# A minibinder on the helix and sheet edge of a SpoIIAA-like protein

The surface covered in this study belonged to a SpoIIAA-like protein from Hymenobacter. It comprised one face of a helix, the neighbouring strands and the loops around them, and it mixed aromatic and aliphatic side chains with charged and polar ones. The binder was a 78-residue miniprotein.

Target sequence: MSIPGSALADAPDPRRNLRLMDEEQPFFLHDEYGLPLLRYTYYPAEQLLHTQWYGNLTADSVIFGAQTTLVLAQQLGYAYLLNDTSQTTGDWSEAMAWLEYEWLPQAQEYGLRACAYVYTQNMDNQLMALDFLTHLEAYLPIKPFPDLEAARAWLLQQR

Starting binder sequence: MSEKEKLEKEFEKFVKSSSLEEKEKFADYLEEVSKDDYPLAFSFGRRALINLLSSSLFSDRLIRKILFAAFGFDPESL

Every structure and outcome here was computed, and none was measured at the bench. Each candidate carried one edit and was compared with the current lead, the best design up to that point. The starting design had no reliably predicted position on the target, so its residues had no assignable contacts.

## The binder's third and fourth helices

F71Y added a hydroxyl to the ring of Phe71, in the binder's fourth helix. The edit was predicted to be damaging. The candidate's placement remained uncertain, leaving no contacts to explain the loss.

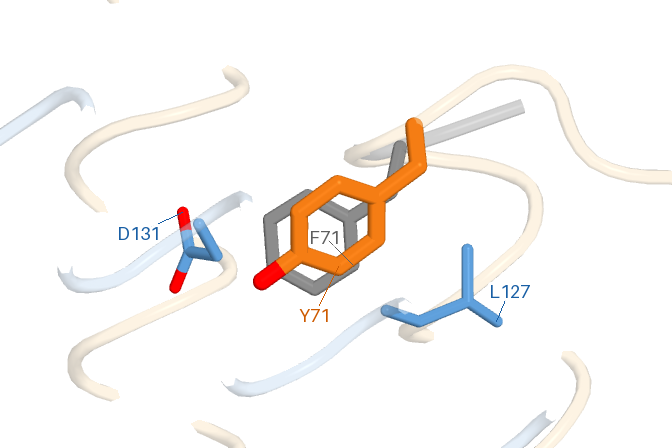
F71Y near target Leu127 and Asp131, with the old binder laid onto the new pose, the old side chain gray, the new one orange and target residues blue. Each close-up shows one of several predicted models, with close polar atoms joined by dashes; only those that persist from model to model count as bonds in the text.

F71M exchanged the same ring for a flexible thioether chain. This candidate was expected to be a weaker binder and also lacked a dependable pose. Both results hinted at a preference for phenylalanine, without showing why.

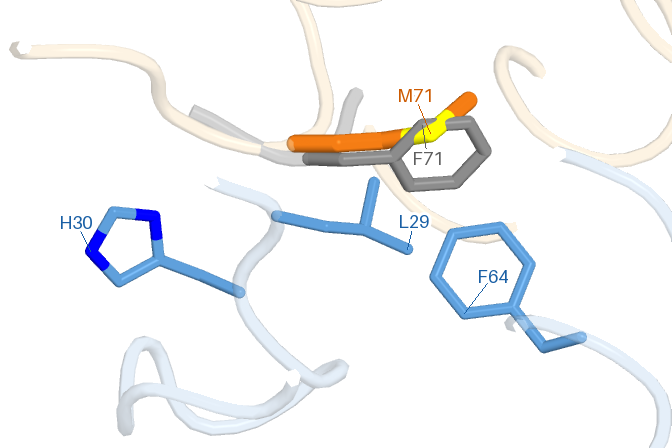
F71M with target Leu29, His30 and Phe64.

In the third helix, Y38N replaced Tyr38 with a small amide. The prediction was for weaker binding. Asparagine offers much less packing surface than tyrosine, but the complex was too uncertain to link that to the outcome.

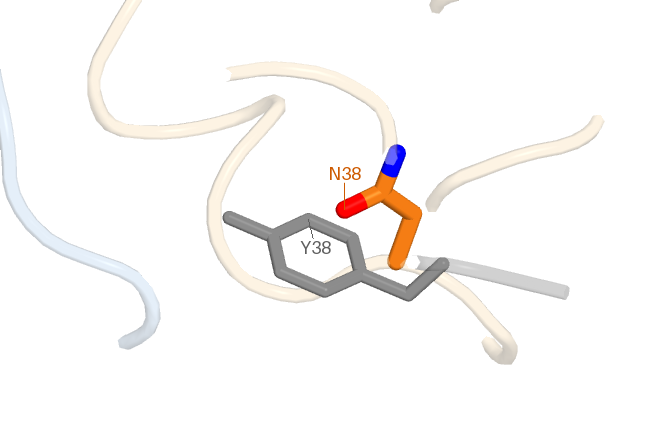
Y38N, with the old binder laid onto the new pose and no target residue close enough to draw.

L53A trimmed Leu53, farther along that helix, to a methyl group. It was predicted to be damaging, and the binder still found no settled position. Lost hydrophobic surface was one possible cause.

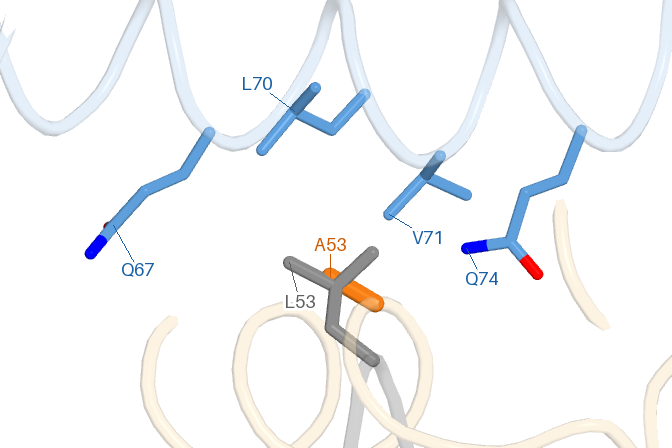
L53A with target Gln67, Leu70, Val71 and Gln74.

R46Q removed the positive charge of Arg46, also in the third helix, while keeping a polar side chain. A weaker binder was expected. No trustworthy pose emerged to identify a partner for either residue.

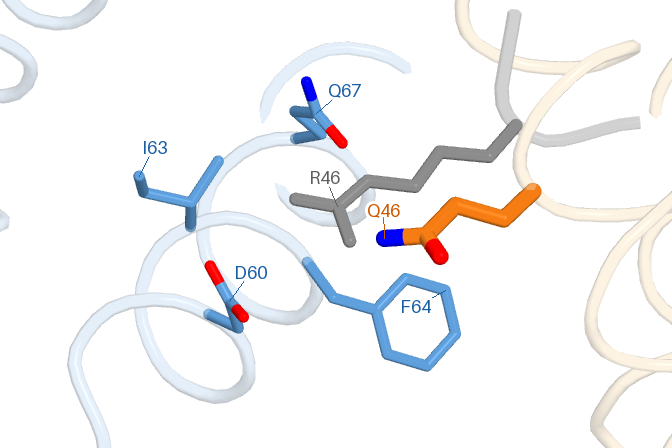
R46Q with target Asp60, Ile63, Phe64 and Gln67.

R46L made the same position purely hydrophobic. This too was predicted to be damaging, with the placement unresolved. Both replacements lacked arginine's charge and reach, which suggested that one or both mattered.

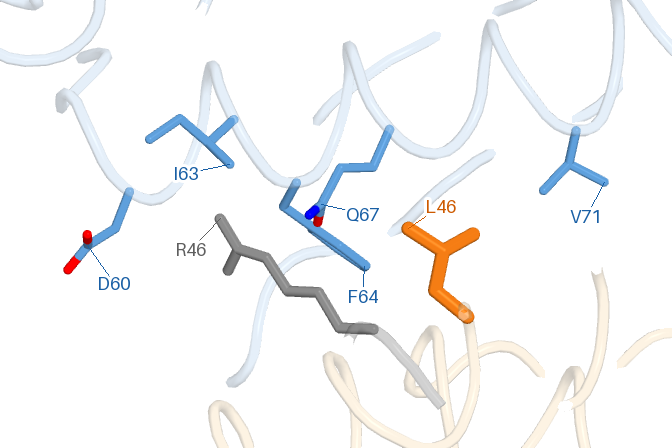
R46L with target Asp60, Ile63, Phe64, Gln67 and Val71.

## The binder's C-terminal loop

E76Y put an aromatic ring in place of the acidic Glu76, near the end of the binder. The edit was predicted to be tolerated, but it produced no credible pose and so said little about the position. The starting design remained the current lead.

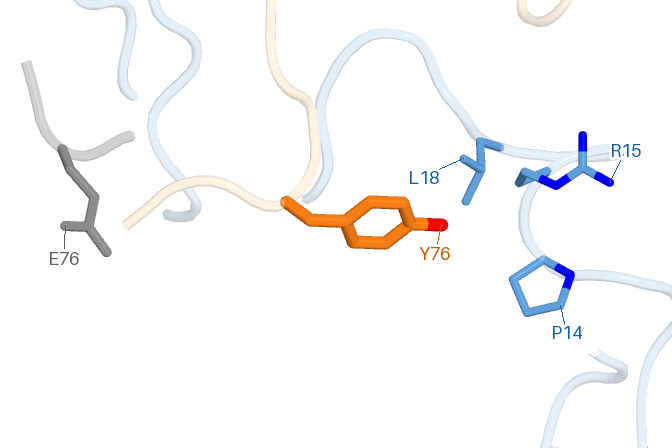
E76Y near target Pro14, Arg15 and Leu18, with the old binder laid onto the new pose.

G72L gave a side chain to Gly72, just past the fourth helix, which had no assignable partner. The candidate was expected to be a far stronger binder and became the current lead. It now had a well-defined pose, in which Leu72 lay against target His30 and hydrogen-bonded to it through the binder's backbone. Glycine is unusually flexible, so leucine may have both steadied the loop beside the target's strand and supplied a surface for the histidine ring.

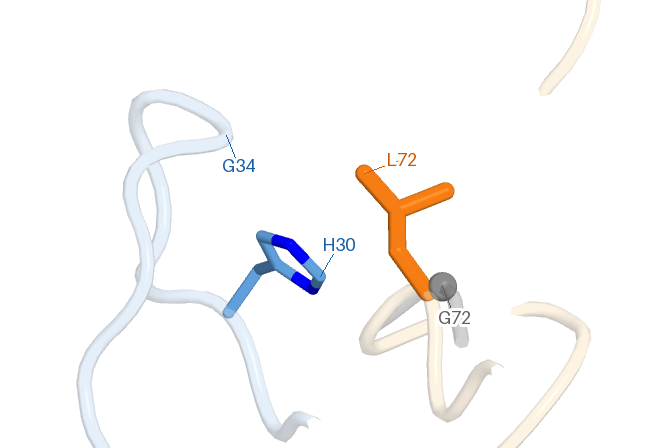
G72L with target His30 and Gly34.

## The far end of the target helix

D60Y enlarged the binder's Asp60, a fourth-helix residue that rested against target Gln75. The edit was predicted to be severely damaging. Tyr60 still touched Gln75, but binder Leu49 lost its contact with target Thr68, while binder Leu67 gained one with target Leu20. The bulky ring may have shifted the helices on the target, although the lost charge could also have contributed.

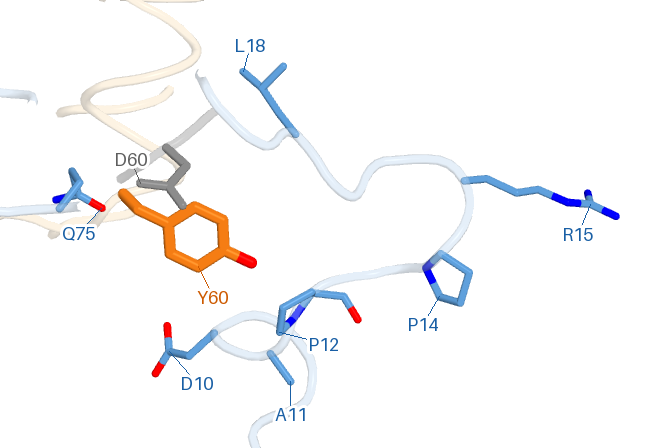
D60Y with target Gln75 and N-terminal residues including Pro14, Arg15 and Leu18.

## The edge of the target sheet

D74E lengthened the binder's Asp74 by one methylene; this loop residue shared a backbone-to-backbone hydrogen bond with target Phe28. The edit was predicted to be advantageous and joined G72L in the current lead. Glu74 made the same bond and nothing new, so the contacts did not explain the gain. Glutamate generally adopts an extended backbone more readily than aspartate, which may have helped beside a strand.

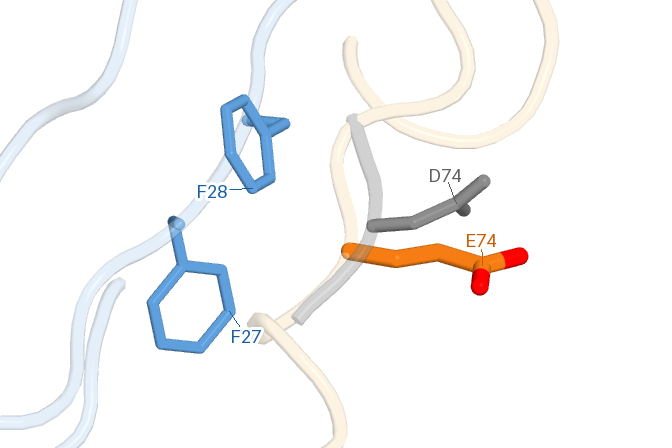
D74E with target Phe27 and Phe28.

E74I placed a branched hydrophobic residue where Glu74 was pairing with the Phe28 backbone. The result was expected to be a weaker binder. Ile74 kept that bond and added packing on target His30, and binder Phe73 reached target Leu72, but binder Phe71 lost a backbone hydrogen bond to His30. Isoleucine also suits extended backbones, so that preference alone could not account for this position. Its bulk near the main chain may have disturbed the neighbouring bond.

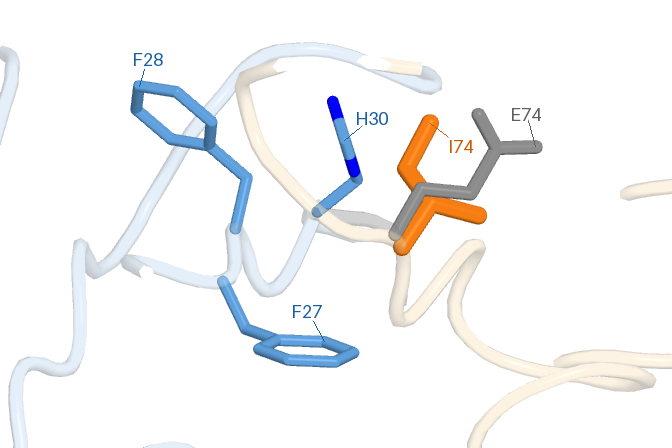
E74I with target Phe27, Phe28 and His30.

## The loop between the binder's helices

F58D substituted a small acid for the binder's Phe58, whose ring lay across target Gln74 and Gln75. The change was predicted to be tolerated and was not retained. Asp58 only grazed Gln75, while binder Arg64 gained a hydrogen bond to the backbone of target Arg19. Either the ring contributed little on this polar patch, or the new bond offset its loss.

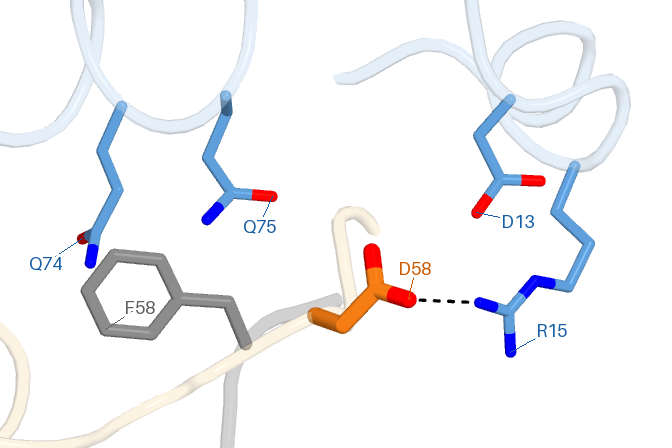
F58D with target Asp13, Arg15, Gln74 and Gln75.

L57V shortened the adjacent Leu57, which had no consistent contact with the target. Predicted binding was essentially unchanged, and the current lead stood. Val57 likewise stayed clear of the target, the likely reason for its neutrality. The bond from binder Arg64 to target Arg19 appeared again, with no evident benefit.

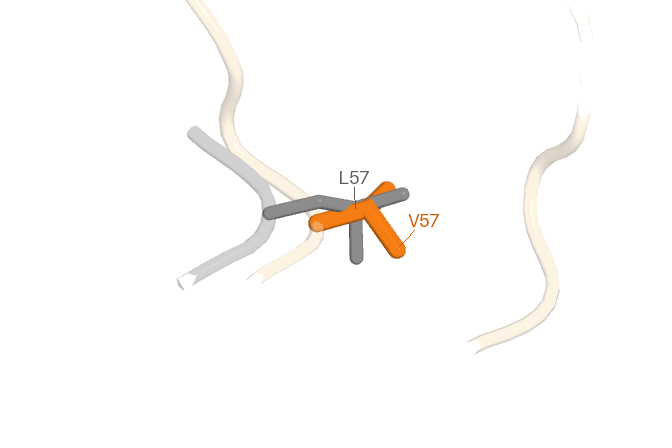
L57V, with no target residue close enough to draw.

## Around target Phe64, His30 and Leu20

R46L was then tried in the current lead. Here the binder's Arg46 formed a salt bridge with target Asp60, hydrogen-bonded to target Gln67 and lay against target Phe64. The edit was predicted to be damaging. Leu46 preserved only the Phe64 contact. Arginine apparently suited this site because its hydrocarbon stem could cover the ring while its charged tip engaged two polar partners, a reading consistent with the earlier glutamine and leucine results.

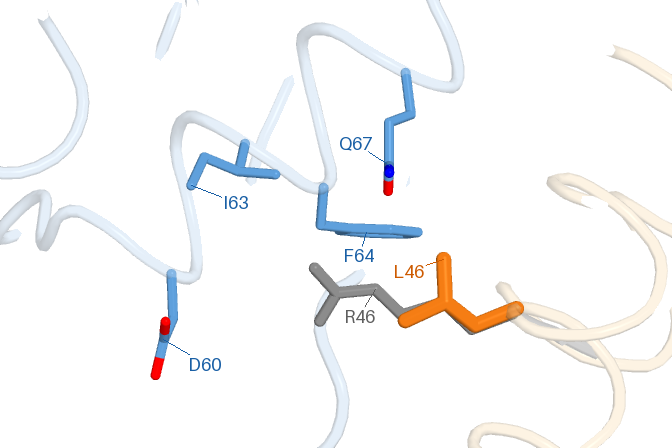
R46L in the current lead, with target Asp60, Ile63, Phe64 and Gln67.

L72H introduced an imidazole at the binder's Leu72, which touched target His30 through both side-chain packing and a backbone hydrogen bond. It was predicted to be tolerated, and leucine stayed in the current lead. His72 reproduced both interactions. The position therefore seemed to need a side chain able to lie against His30, though not necessarily an aliphatic one.

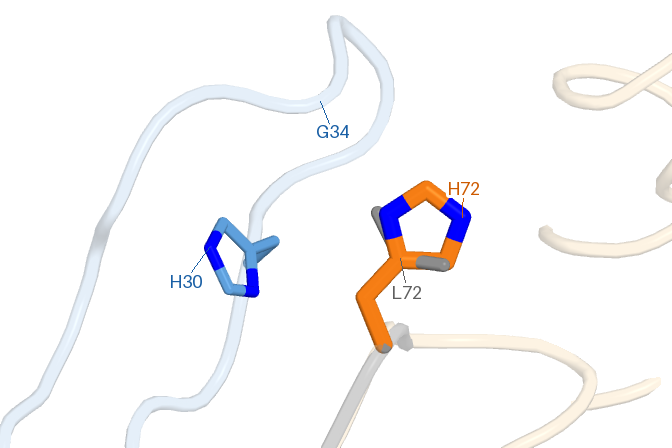
L72H with target His30 and Gly34.

L67I moved the branch point of the binder's Leu67, a fourth-helix residue in only light contact with target Leu20 and Thr68. The candidate was expected to be a far weaker binder. Ile67 packed on Leu20, binder Arg64 gained packing and a hydrogen bond at target Leu18, and binder Leu72 paired backbone to backbone with His30. However, binder Tyr38, Leu49 and Ile63 lost their contacts with target Gly34, Thr68 and Leu20, respectively. Branching next to the backbone is less comfortable in a helix, and it may have changed how both helices sat.

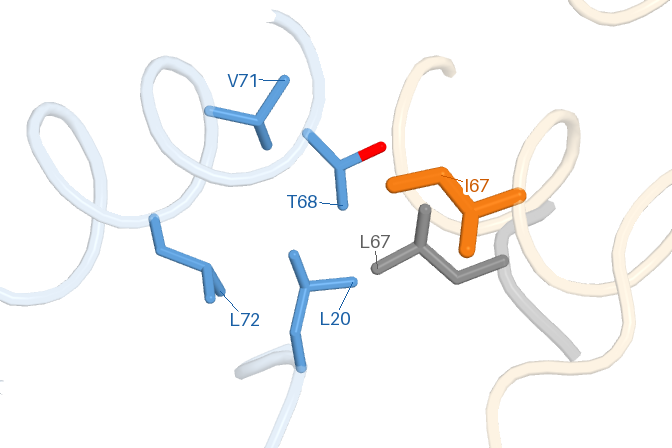
L67I with target Leu20, Thr68, Val71 and Leu72.

## The interface as a whole

The best design was G72L/D74E. It had a confidently modelled interface and was expected to be a far stronger binder than the starting design.

Final binder sequence: MSEKEKLEKEFEKFVKSSSLEEKEKFADYLEEVSKDDYPLAFSFGRRALINLLSSSLFSDRLIRKILFAAFLFEPESL

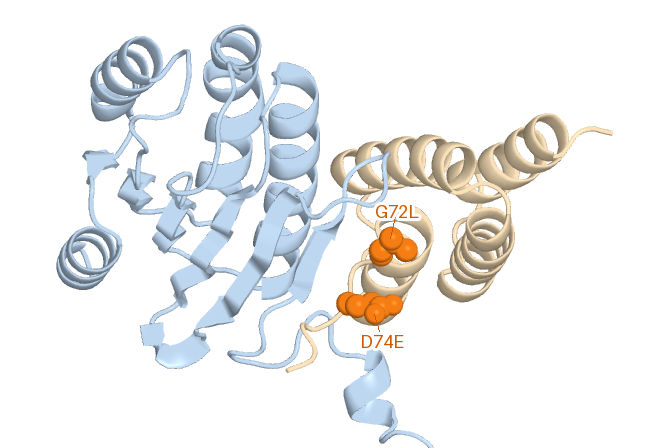
The final complex, with the target pale blue, the binder pale orange and the side chains of G72L and D74E as orange spheres.

Along the sheet edge, the predictions favored a binder loop that offered its backbone to the target. Binder Phe71 and Leu72 hydrogen-bonded to target His30, Glu74 to Phe28, and Glu76 to Gln25 and Pro26; Glu76 also formed a salt bridge with target Arg39. Leucine or histidine served at binder position 72, and glutamate was preferred to aspartate or isoleucine at 74. Binder Phe71 covered target Leu29 and Phe64, while Phe73, which was never varied, met target Met21, Phe27, Leu29 and Tyr40.

Along the target helix, the predictions favored arginine at binder position 46, with its charge on target Asp60. Binder Phe42, Leu49, Ile50, Leu53 and Ile63 supplied hydrophobic cover from target Phe64 to Gln75, and Tyr38 hydrogen-bonded to the backbone of target Asp31. Aspartate was preferred to tyrosine at binder position 60, where it hydrogen-bonded to target Gln75 in the final model. Positions 57 and 58 each accepted a smaller residue.

The predictions argued most firmly against glycine at binder position 72, tyrosine at 60 and isoleucine at 67, and also against removing the charge at 46. Replacing Phe71 or shrinking Tyr38 or Leu53 was disfavored too, though only in designs with uncertain poses. Overall, they favored keeping the helices seated and the loop's backbone bonds intact over gaining new contacts at their expense.